Engineer: A phenylalanine beside the only tryptophan marks our site on a winged helix-turn-helix transcriptional regulator from Eubacteriales.

Target: MKNNFWNMLKEVESAYNFHRRKVMNKYSLSAIEVDVMLFLANNGGLNTAADIVSVRKISKSHVSLATDELYKKGYICKKVDSANRKRICLFITPKADEIVRYGQEQQEEFMKKIGDGFSEDEKRQFFDSFDRIIDNVRRFYNVKPKESTD

Starting 75-residue minibinder: HKKSSSSSKKKSFYKFMLEFKKEALELAQELADLYDKVENSGSNDEEAKKEVEKEIKEFLEGLEYFRYLLKINLN

Structure prediction before any mutation:
């Protein structure tokens, strides 16, 4: 007896991958390279490899390979943080502007499709419900059961 | 293609997303129940505890990934 959650998550991911593949094919980029570029473009203030690993749940080795390839292609640059010389910050270069714009258009198309049929109020309620589920899971992962119903 | 049969696809995808939320809630409850069962079964069942904690962590990562996809261009 299996819960259907994982299969349904794969379906949502496949819907996203359909749009991501258009970016990959048009610009000859790997999936991870597209993910890294669009992460940097969409998340000002989060611009280290560690940030990408943490938020995107992509392995450190895959992120490292993708950032090296993007750097070689001239699509990102690397700057050492003046406050912490061990912290390397990543930035999109102007050479990548067209790729970022097209990738963001594809992400918008994905969002339009998954949000179709929802009112704005329904979307807000859905996001709130899902954030609540996440909070509940975090509580029982890090909190001992409070079964002393004394 | 996205203009054709939009009404049919619209209801199907909307229903899919509501069902997905329902499945997430059910799995969350099943894992919480399993966690409680493992905590109450005995002091020396550390392997069972580790397996349940691993499943909860993986579930949390799946939830966070889904949330990321829903907000991918809002960040």
């Amino acid at each position: 007896m299996k819960n259907n959650f994982w299969n349904m998550l794969k379906e949502v991911e496949s819907a996203y991958n359909f749009h991501r593949r258009k970016v990959m094919n048009k610009y000859s980029l790997s999936a991870i390279e597209v993910d890294v570029m669009l992460f940097l473009a969409n998340n000002g203030g989060l611009n280290t490899a560690a940030d990408i690993v943490s938020v995107r749940k992509i392995s450190k080795s895959h992120v490292s390979l993708a950032t090296d390839e993007l750097y070689k292609k001239g699509y990102i640059c690397k700057k050492v943080d003046s406050a912490n010389r061990k912290r390397i910050c990543l930035f999109i270069t102007p050479k990548a502007d067209e790729i970022v714009r097209y990738g963001q258009e594809q992400q918008e198309e994905f969002m339009k499709k998954i949000g179709d049929g929802f009112s704005e109020d329904e979307k807000r309620q859905f996001f709130d419900s899902f954030d609540r589920i996440i909070d509940n899971v975090r509580r029982f992962y890090n909190v001992k059961p409070k079964e002393s119903t004394d | 293609h996205k203009k054709s049969s939009s009404s049919s696809k619209k209801k199907s995808f909307y229903k899919f997303m509501l069902e997905f939320k329902k499945e997430a809630l059910e799995l969350a409850q099943e894992l919480a129940d399993l966690y409680d069962k493992v905590e109450n079964s005995g002091s020396n069942d550390e392997e069972a505890k580790k397996e349940v904690e691993k499943e909860i962590k993986e579930f949390l990562e799946g939830l966070e990934y889904f949330r990321y996809l829903l907000k991918i261009n809002l960040n």

Analyst: That is target F5, which both binder helices touch. All structures and outcomes here are computed, not measured.

Engineer: Mutations are always in the binder. In helix 1, M17 touches target F118 and F126; E26 has no steady contact. Would M17S with E26P help or hurt?

Analyst: Hurt badly, by prediction. No reliable pose emerges. Serine may forfeit hydrophobic packing, or proline may disrupt the helix.

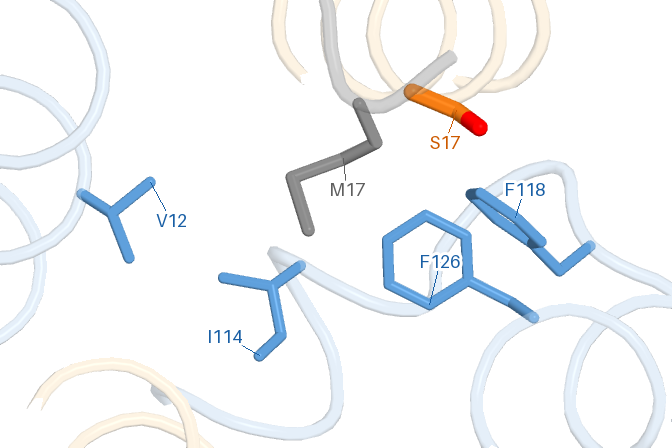
M17S overlaid on the parent pose, old side chain gray and new orange, with target F118 and F126 in blue. In every panel, a dashed line is a polar contact in that particular model; the discussion ignores those that don't recur across predictions.

Engineer: S4, in helix 1, has no steady partner. Tell me plainly whether S4F helps or harms.

Analyst: Neither, really, as modelled. Phenylalanine reaches target A15, perhaps too small a surface to matter. The parent sequence stays.

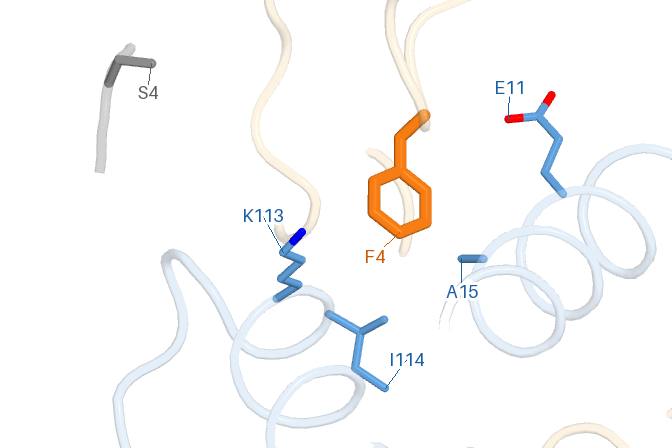
S4F near target E11 and A15, parent overlaid.

Engineer: In helix 1, K2 lacks steady contacts and E30 grazes target N3. Helix 2's E64 touches target I134 and salt-bridges R138. Is K2L, E30K, E64A deleterious?

Analyst: Yes, predicted binding worsens. L2 and K30 only brush the target, A64 disengages, and binder Y14 loses its hydrogen bond to target E122. The missing salt bridge may contribute.

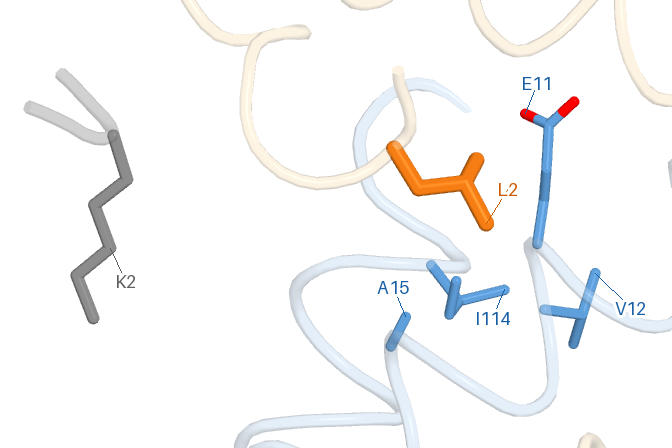
K2L near target E11, V12 and A15, parent overlaid.

Engineer: In helix 1, S6 lacks a partner and F13 rests on target K113 and I114; helix 2's E53 grazes target Y141. Would S6V, F13G, E53A help or hurt?

Analyst: Help, by prediction, making this the parent sequence. V6 and A53 make no steady contact, but G13 forms a backbone-to-backbone hydrogen bond with target D116. Removing the ring may allow a closer approach, though no mutation is isolated.

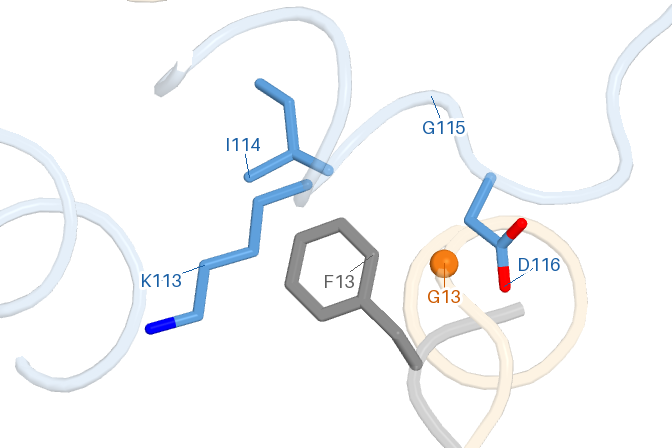
F13G near target K113, I114 and D116.

Engineer: Helix 1's K21 lies against target F126 and I133. E55 grazes target M1, and G62 target F5, W6 and L9. Does K21W, E55M, G62L help or harm?

Analyst: It harms predicted binding greatly, leaving no dependable pose. The added bulk may crowd the interface.

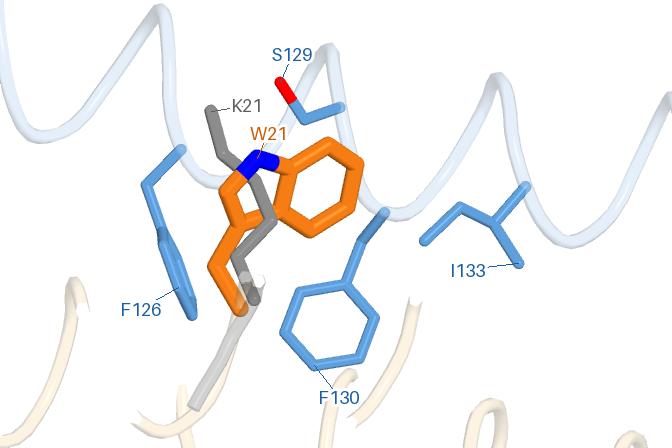
K21W near target F126, S129, F130 and I133.

Engineer: F20, in helix 1, sits among target F5, M8, L9 and F130. Is F20K deleterious?

Analyst: Yes, severely: the prediction gives no credible complex. Burying a charge in this hydrophobic pocket is probably too costly.

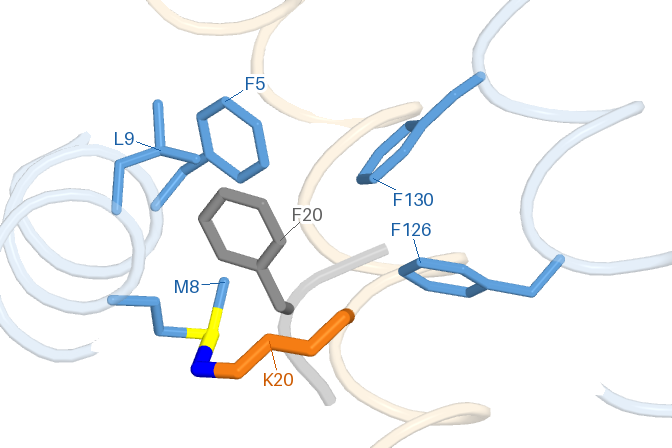
F20K among target F5, M8, L9 and F130.

Engineer: L74, in the tail loop, has no steady contact. Would L74E help or hurt?

Analyst: Help, as modelled, and it is carried forward. E74 only brushes target N42 and N43. Binder I72 gains target F110, while K71 loses its salt bridge to target D131. A polar residue may let the tail settle better.

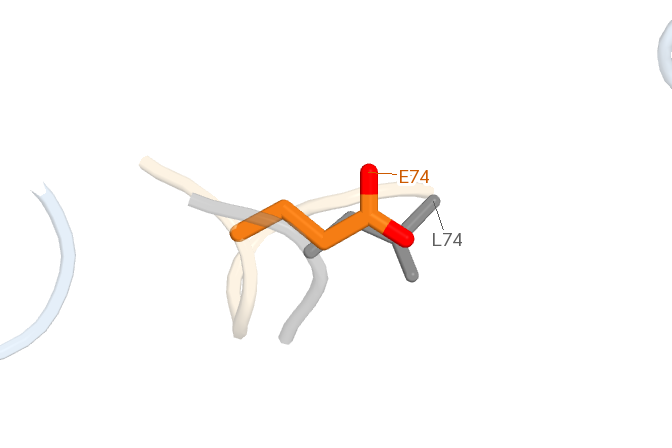
L74E, with no target residue close enough to draw.

Engineer: Neighbouring N75 grazes target N42 and N43. Tell me whether N75F helps or harms.

Analyst: Neither, by prediction, so it is dropped. The ring finds no steady partner, which may explain why.

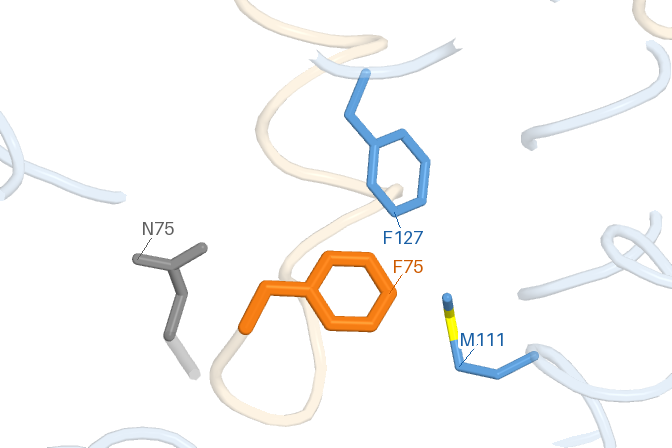
N75F with target M111 and F127, parent overlaid.

Engineer: E30, in helix 1, now touches target M1. Is E30L deleterious?

Analyst: No, it is predicted neutral and not kept. Leucine touches the same methionine, suggesting charge matters little here.

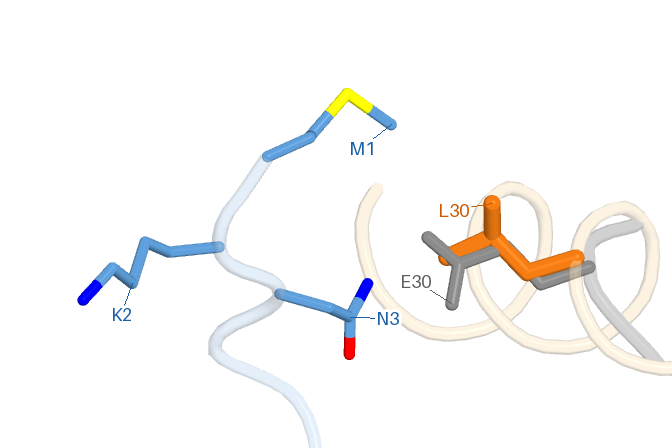
E30L near target M1, K2 and N3.

Engineer: Helix 1's F16 covers target M8, E11 and V12. Would F16E help or hurt?

Analyst: Hurt greatly, as computed. Glutamate only skims M8; it probably sacrifices hydrophobic cover and repels E11.

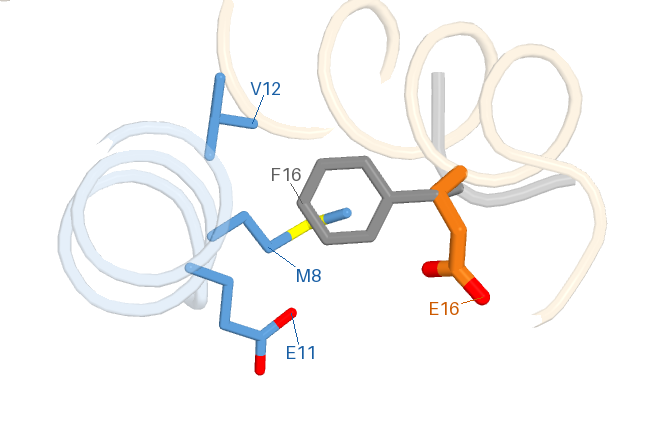
F16E near target M8, E11 and V12.

Engineer: Along that helix, M17 touches target I114, F118 and F126, and A32 target F140. Do M17F and A32V, with F16L, help or harm?

Analyst: They harm predicted binding greatly. L16 keeps only target M8, F17 loses target I114, and V32 disengages. Hydrophobicity apparently cannot replace shape, though the blame cannot be divided.

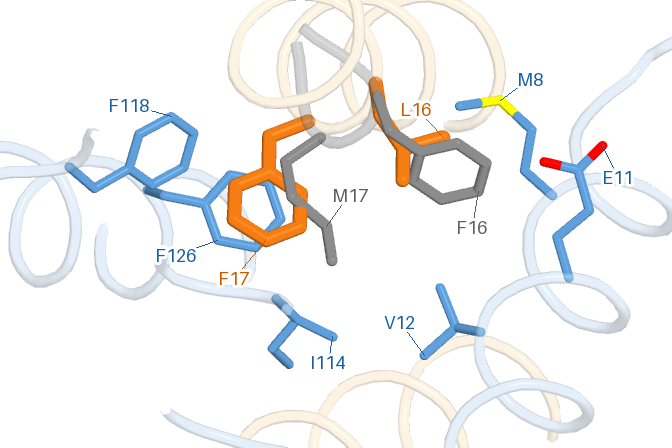
M17F and F16L near target M8, V12, F118 and F126.

Engineer: Also in helix 1, S12 grazes target D116; Y14 bonds to that residue's backbone and touches target G117, F118 and E122. Is S12T, Y14K, M17L deleterious?

Analyst: No, this step is predicted neutral and not kept. T12 hydrogen-bonds to target K113's backbone, K14 keeps its backbone bond and salt-bridges target E122, and L17 retains methionine's partners. Binder I72 loses target F110, so gains and losses may cancel.

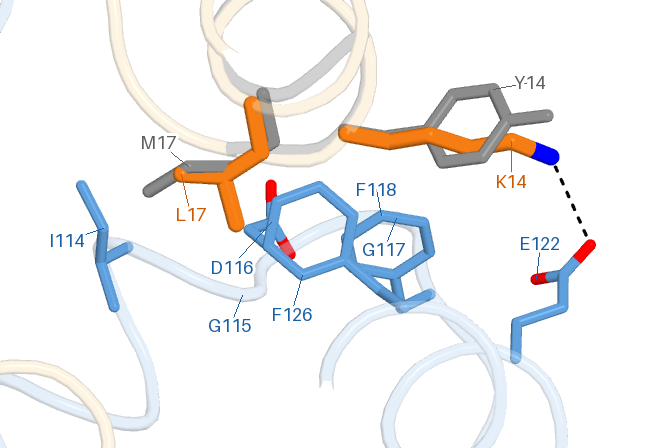
Y14K and M17L near target D116, F118, E122 and F126.

Engineer: A32 touches target F140, and helix 2's K71 grazes target D131. Would A32M with K71S help or hurt?

Analyst: Help, by prediction; both join the parent sequence. M32 rests on F140, S71 has no steady contact, and binder Y35 and A53 gain target P145. Flexible methionine may fit the ring better, but neither mutation is tested alone.

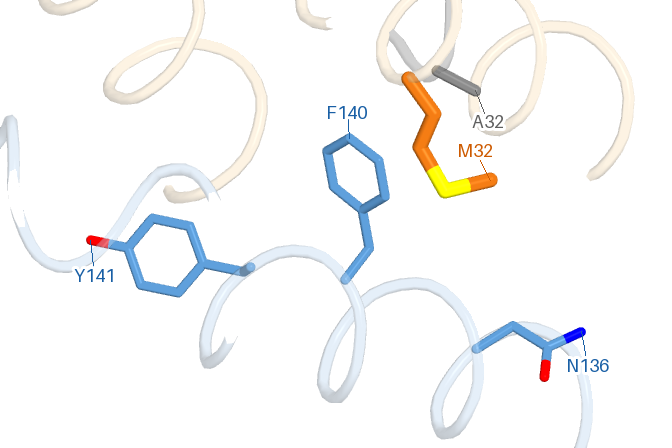
A32M near target N136, F140 and Y141.

Engineer: E26 grazes target N3, and E74 target N42 and N43. Plainly, does E26N with E74D help or harm?

Analyst: It harms modelled binding. N26 disengages, while D74 brushes the same pair. Binder E23 loses its hydrogen bond to target N4, and A24 its contact with target F130. The mutated residues' own contacts explain little.

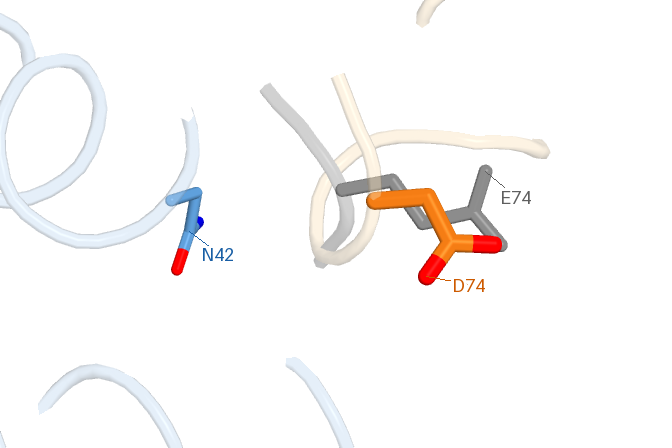
E74D near target N42.

Engineer: Helix 1's L25 touches target I133. In the tail, N73 hydrogen-bonds to target E108 and touches M111. Is L25F with N73F deleterious?

Analyst: Yes, by prediction. Both rings keep those neighbours, but the E108 bond disappears, as do hydrogen bonds to target R56 and N42. Packing seemingly cannot repay those losses.

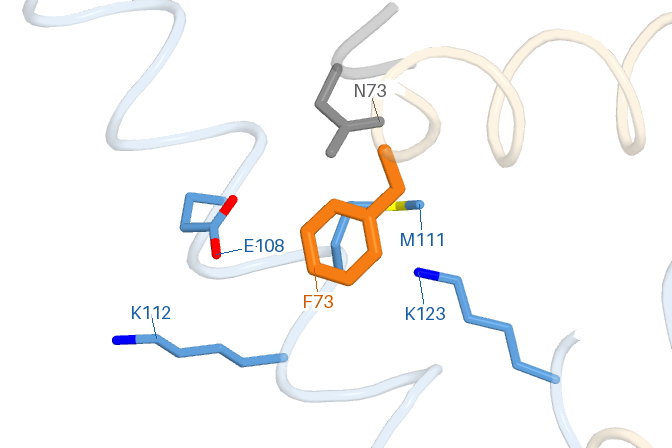
N73F near target E108 and M111, parent overlaid.

Engineer: K21 now touches target F126 and F130 and hydrogen-bonds to S129; M32 rests on target F140. Would K21N with M32I help or hurt?

Analyst: Hurt, as modelled. N21 keeps the hydrogen bond but loses F130. I32 retains F140, yet binder D36 loses its salt bridge to target K144. Longer, unbranched side chains may fit better.

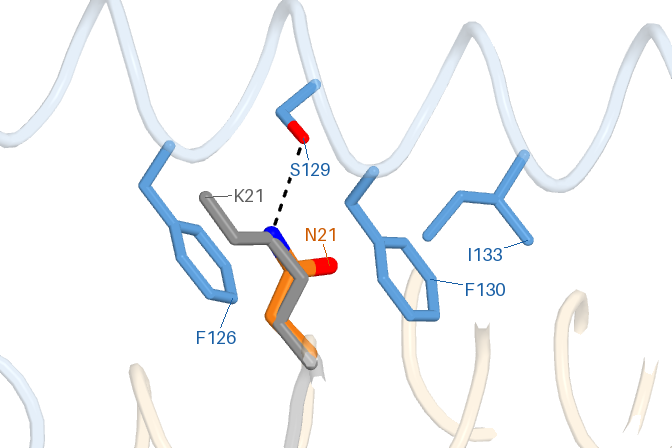
K21N near target F126, S129 and F130.

Engineer: In helix 2, L60 touches target V137 and R138, while R67 touches target I134 and salt-bridges D131. Do L60N and R67N, with L25V at target I133, help or harm?

Analyst: They harm predicted binding greatly. V25 retains I133, N60 keeps only V137, and N67 merely skims the target. Lost packing and charge pairing probably both count.

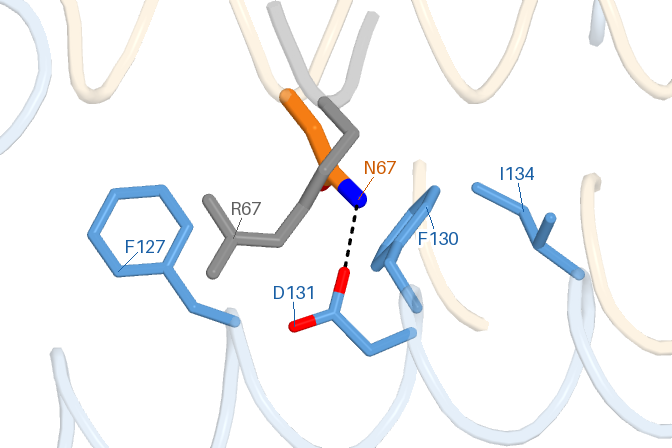
R67N near target F130, D131 and I134.

Engineer: F16 covers target M8, E11 and V12; helix 1's L27 touches target N3 and F5; helix 2's L69 touches target V12, E13 and Y16. Is F16R, L27Q, L69F deleterious?

Analyst: Yes, severely, with no trustworthy pose predicted. Losing F16 is a plausible cause, given F16E, but the others may contribute.

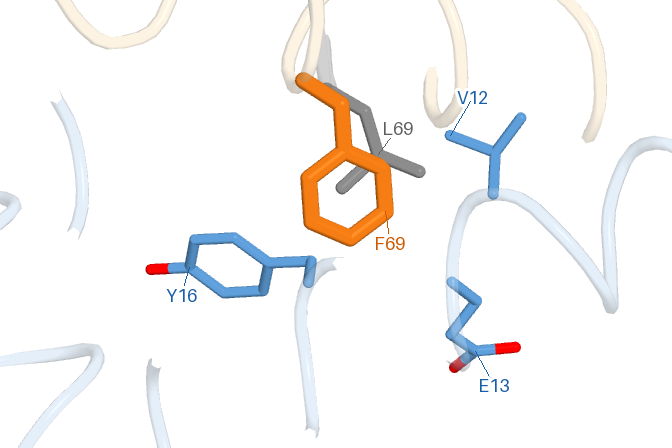
L69F near target V12, E13 and Y16.

Engineer: F20 occupies its hydrophobic pocket, and helix 2's L63 touches target F5, F130, I134 and V137. Would F20K with L63V help or hurt?

Analyst: Hurt badly; no convincing complex is predicted. F20K does that alone, so this step says little about L63V.

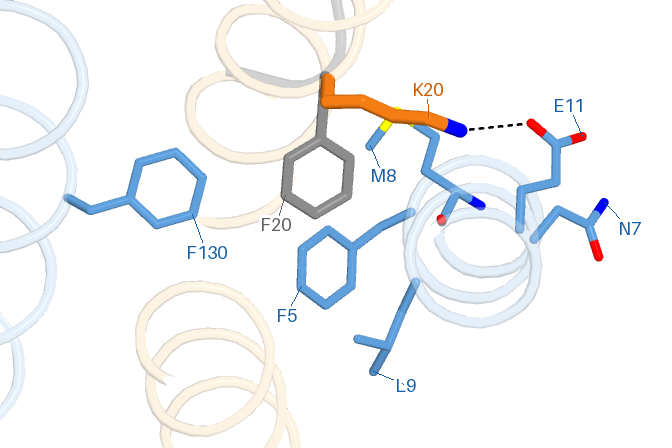
F20K near target F5, M8, L9 and F130.

Engineer: Which design is best overall?

Analyst: The one carrying S6V, F13G, A32M, E53A, K71S and L74E. Its predicted binding is far better than the start's, with a confidently modelled interface.

Final sequence: HKKSSVSSKKKSGYKFMLEFKKEALELAQELMDLYDKVENSGSNDEEAKKEVAKEIKEFLEGLEYFRYLLSINEN

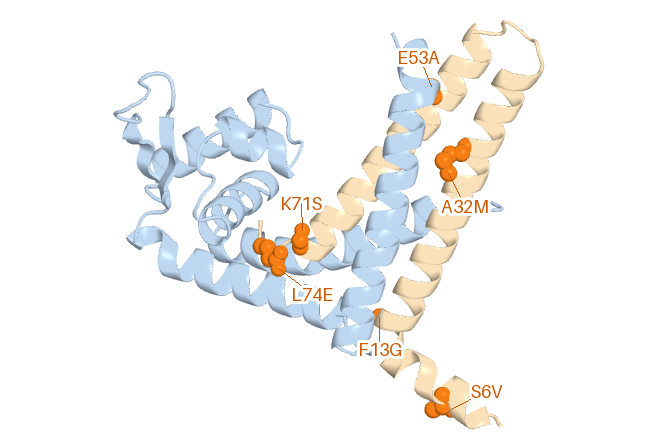
The final complex, target pale blue and binder pale orange, with changed side chains as orange spheres.

Engineer: What does this target want from a binder?

Analyst: The predictions favor closely fitted hydrophobic side chains over target F5, M8, L9, V12, F126 and F130. Binder F16 and F20 have the clearest support, from single mutations. F59, L63 and F66 extend that core, judging by contacts, and position 17 appears to accept methionine or leucine.

Around the core, combined mutations suggest glycine at binder position 13, lysine at 21, methionine at 32 and leucine at 60. They also favor pairing binder E64, R67 and N73 with target R138, D131 and E108, respectively. At binder position 74, glutamate is favored over leucine.

The predictions argue against charges at binder positions 16 and 20 and, less certainly, against proline in helix 1 or extra bulk at 21 and 62. Aromatic rings added at 4 or 75 bring no predicted gain.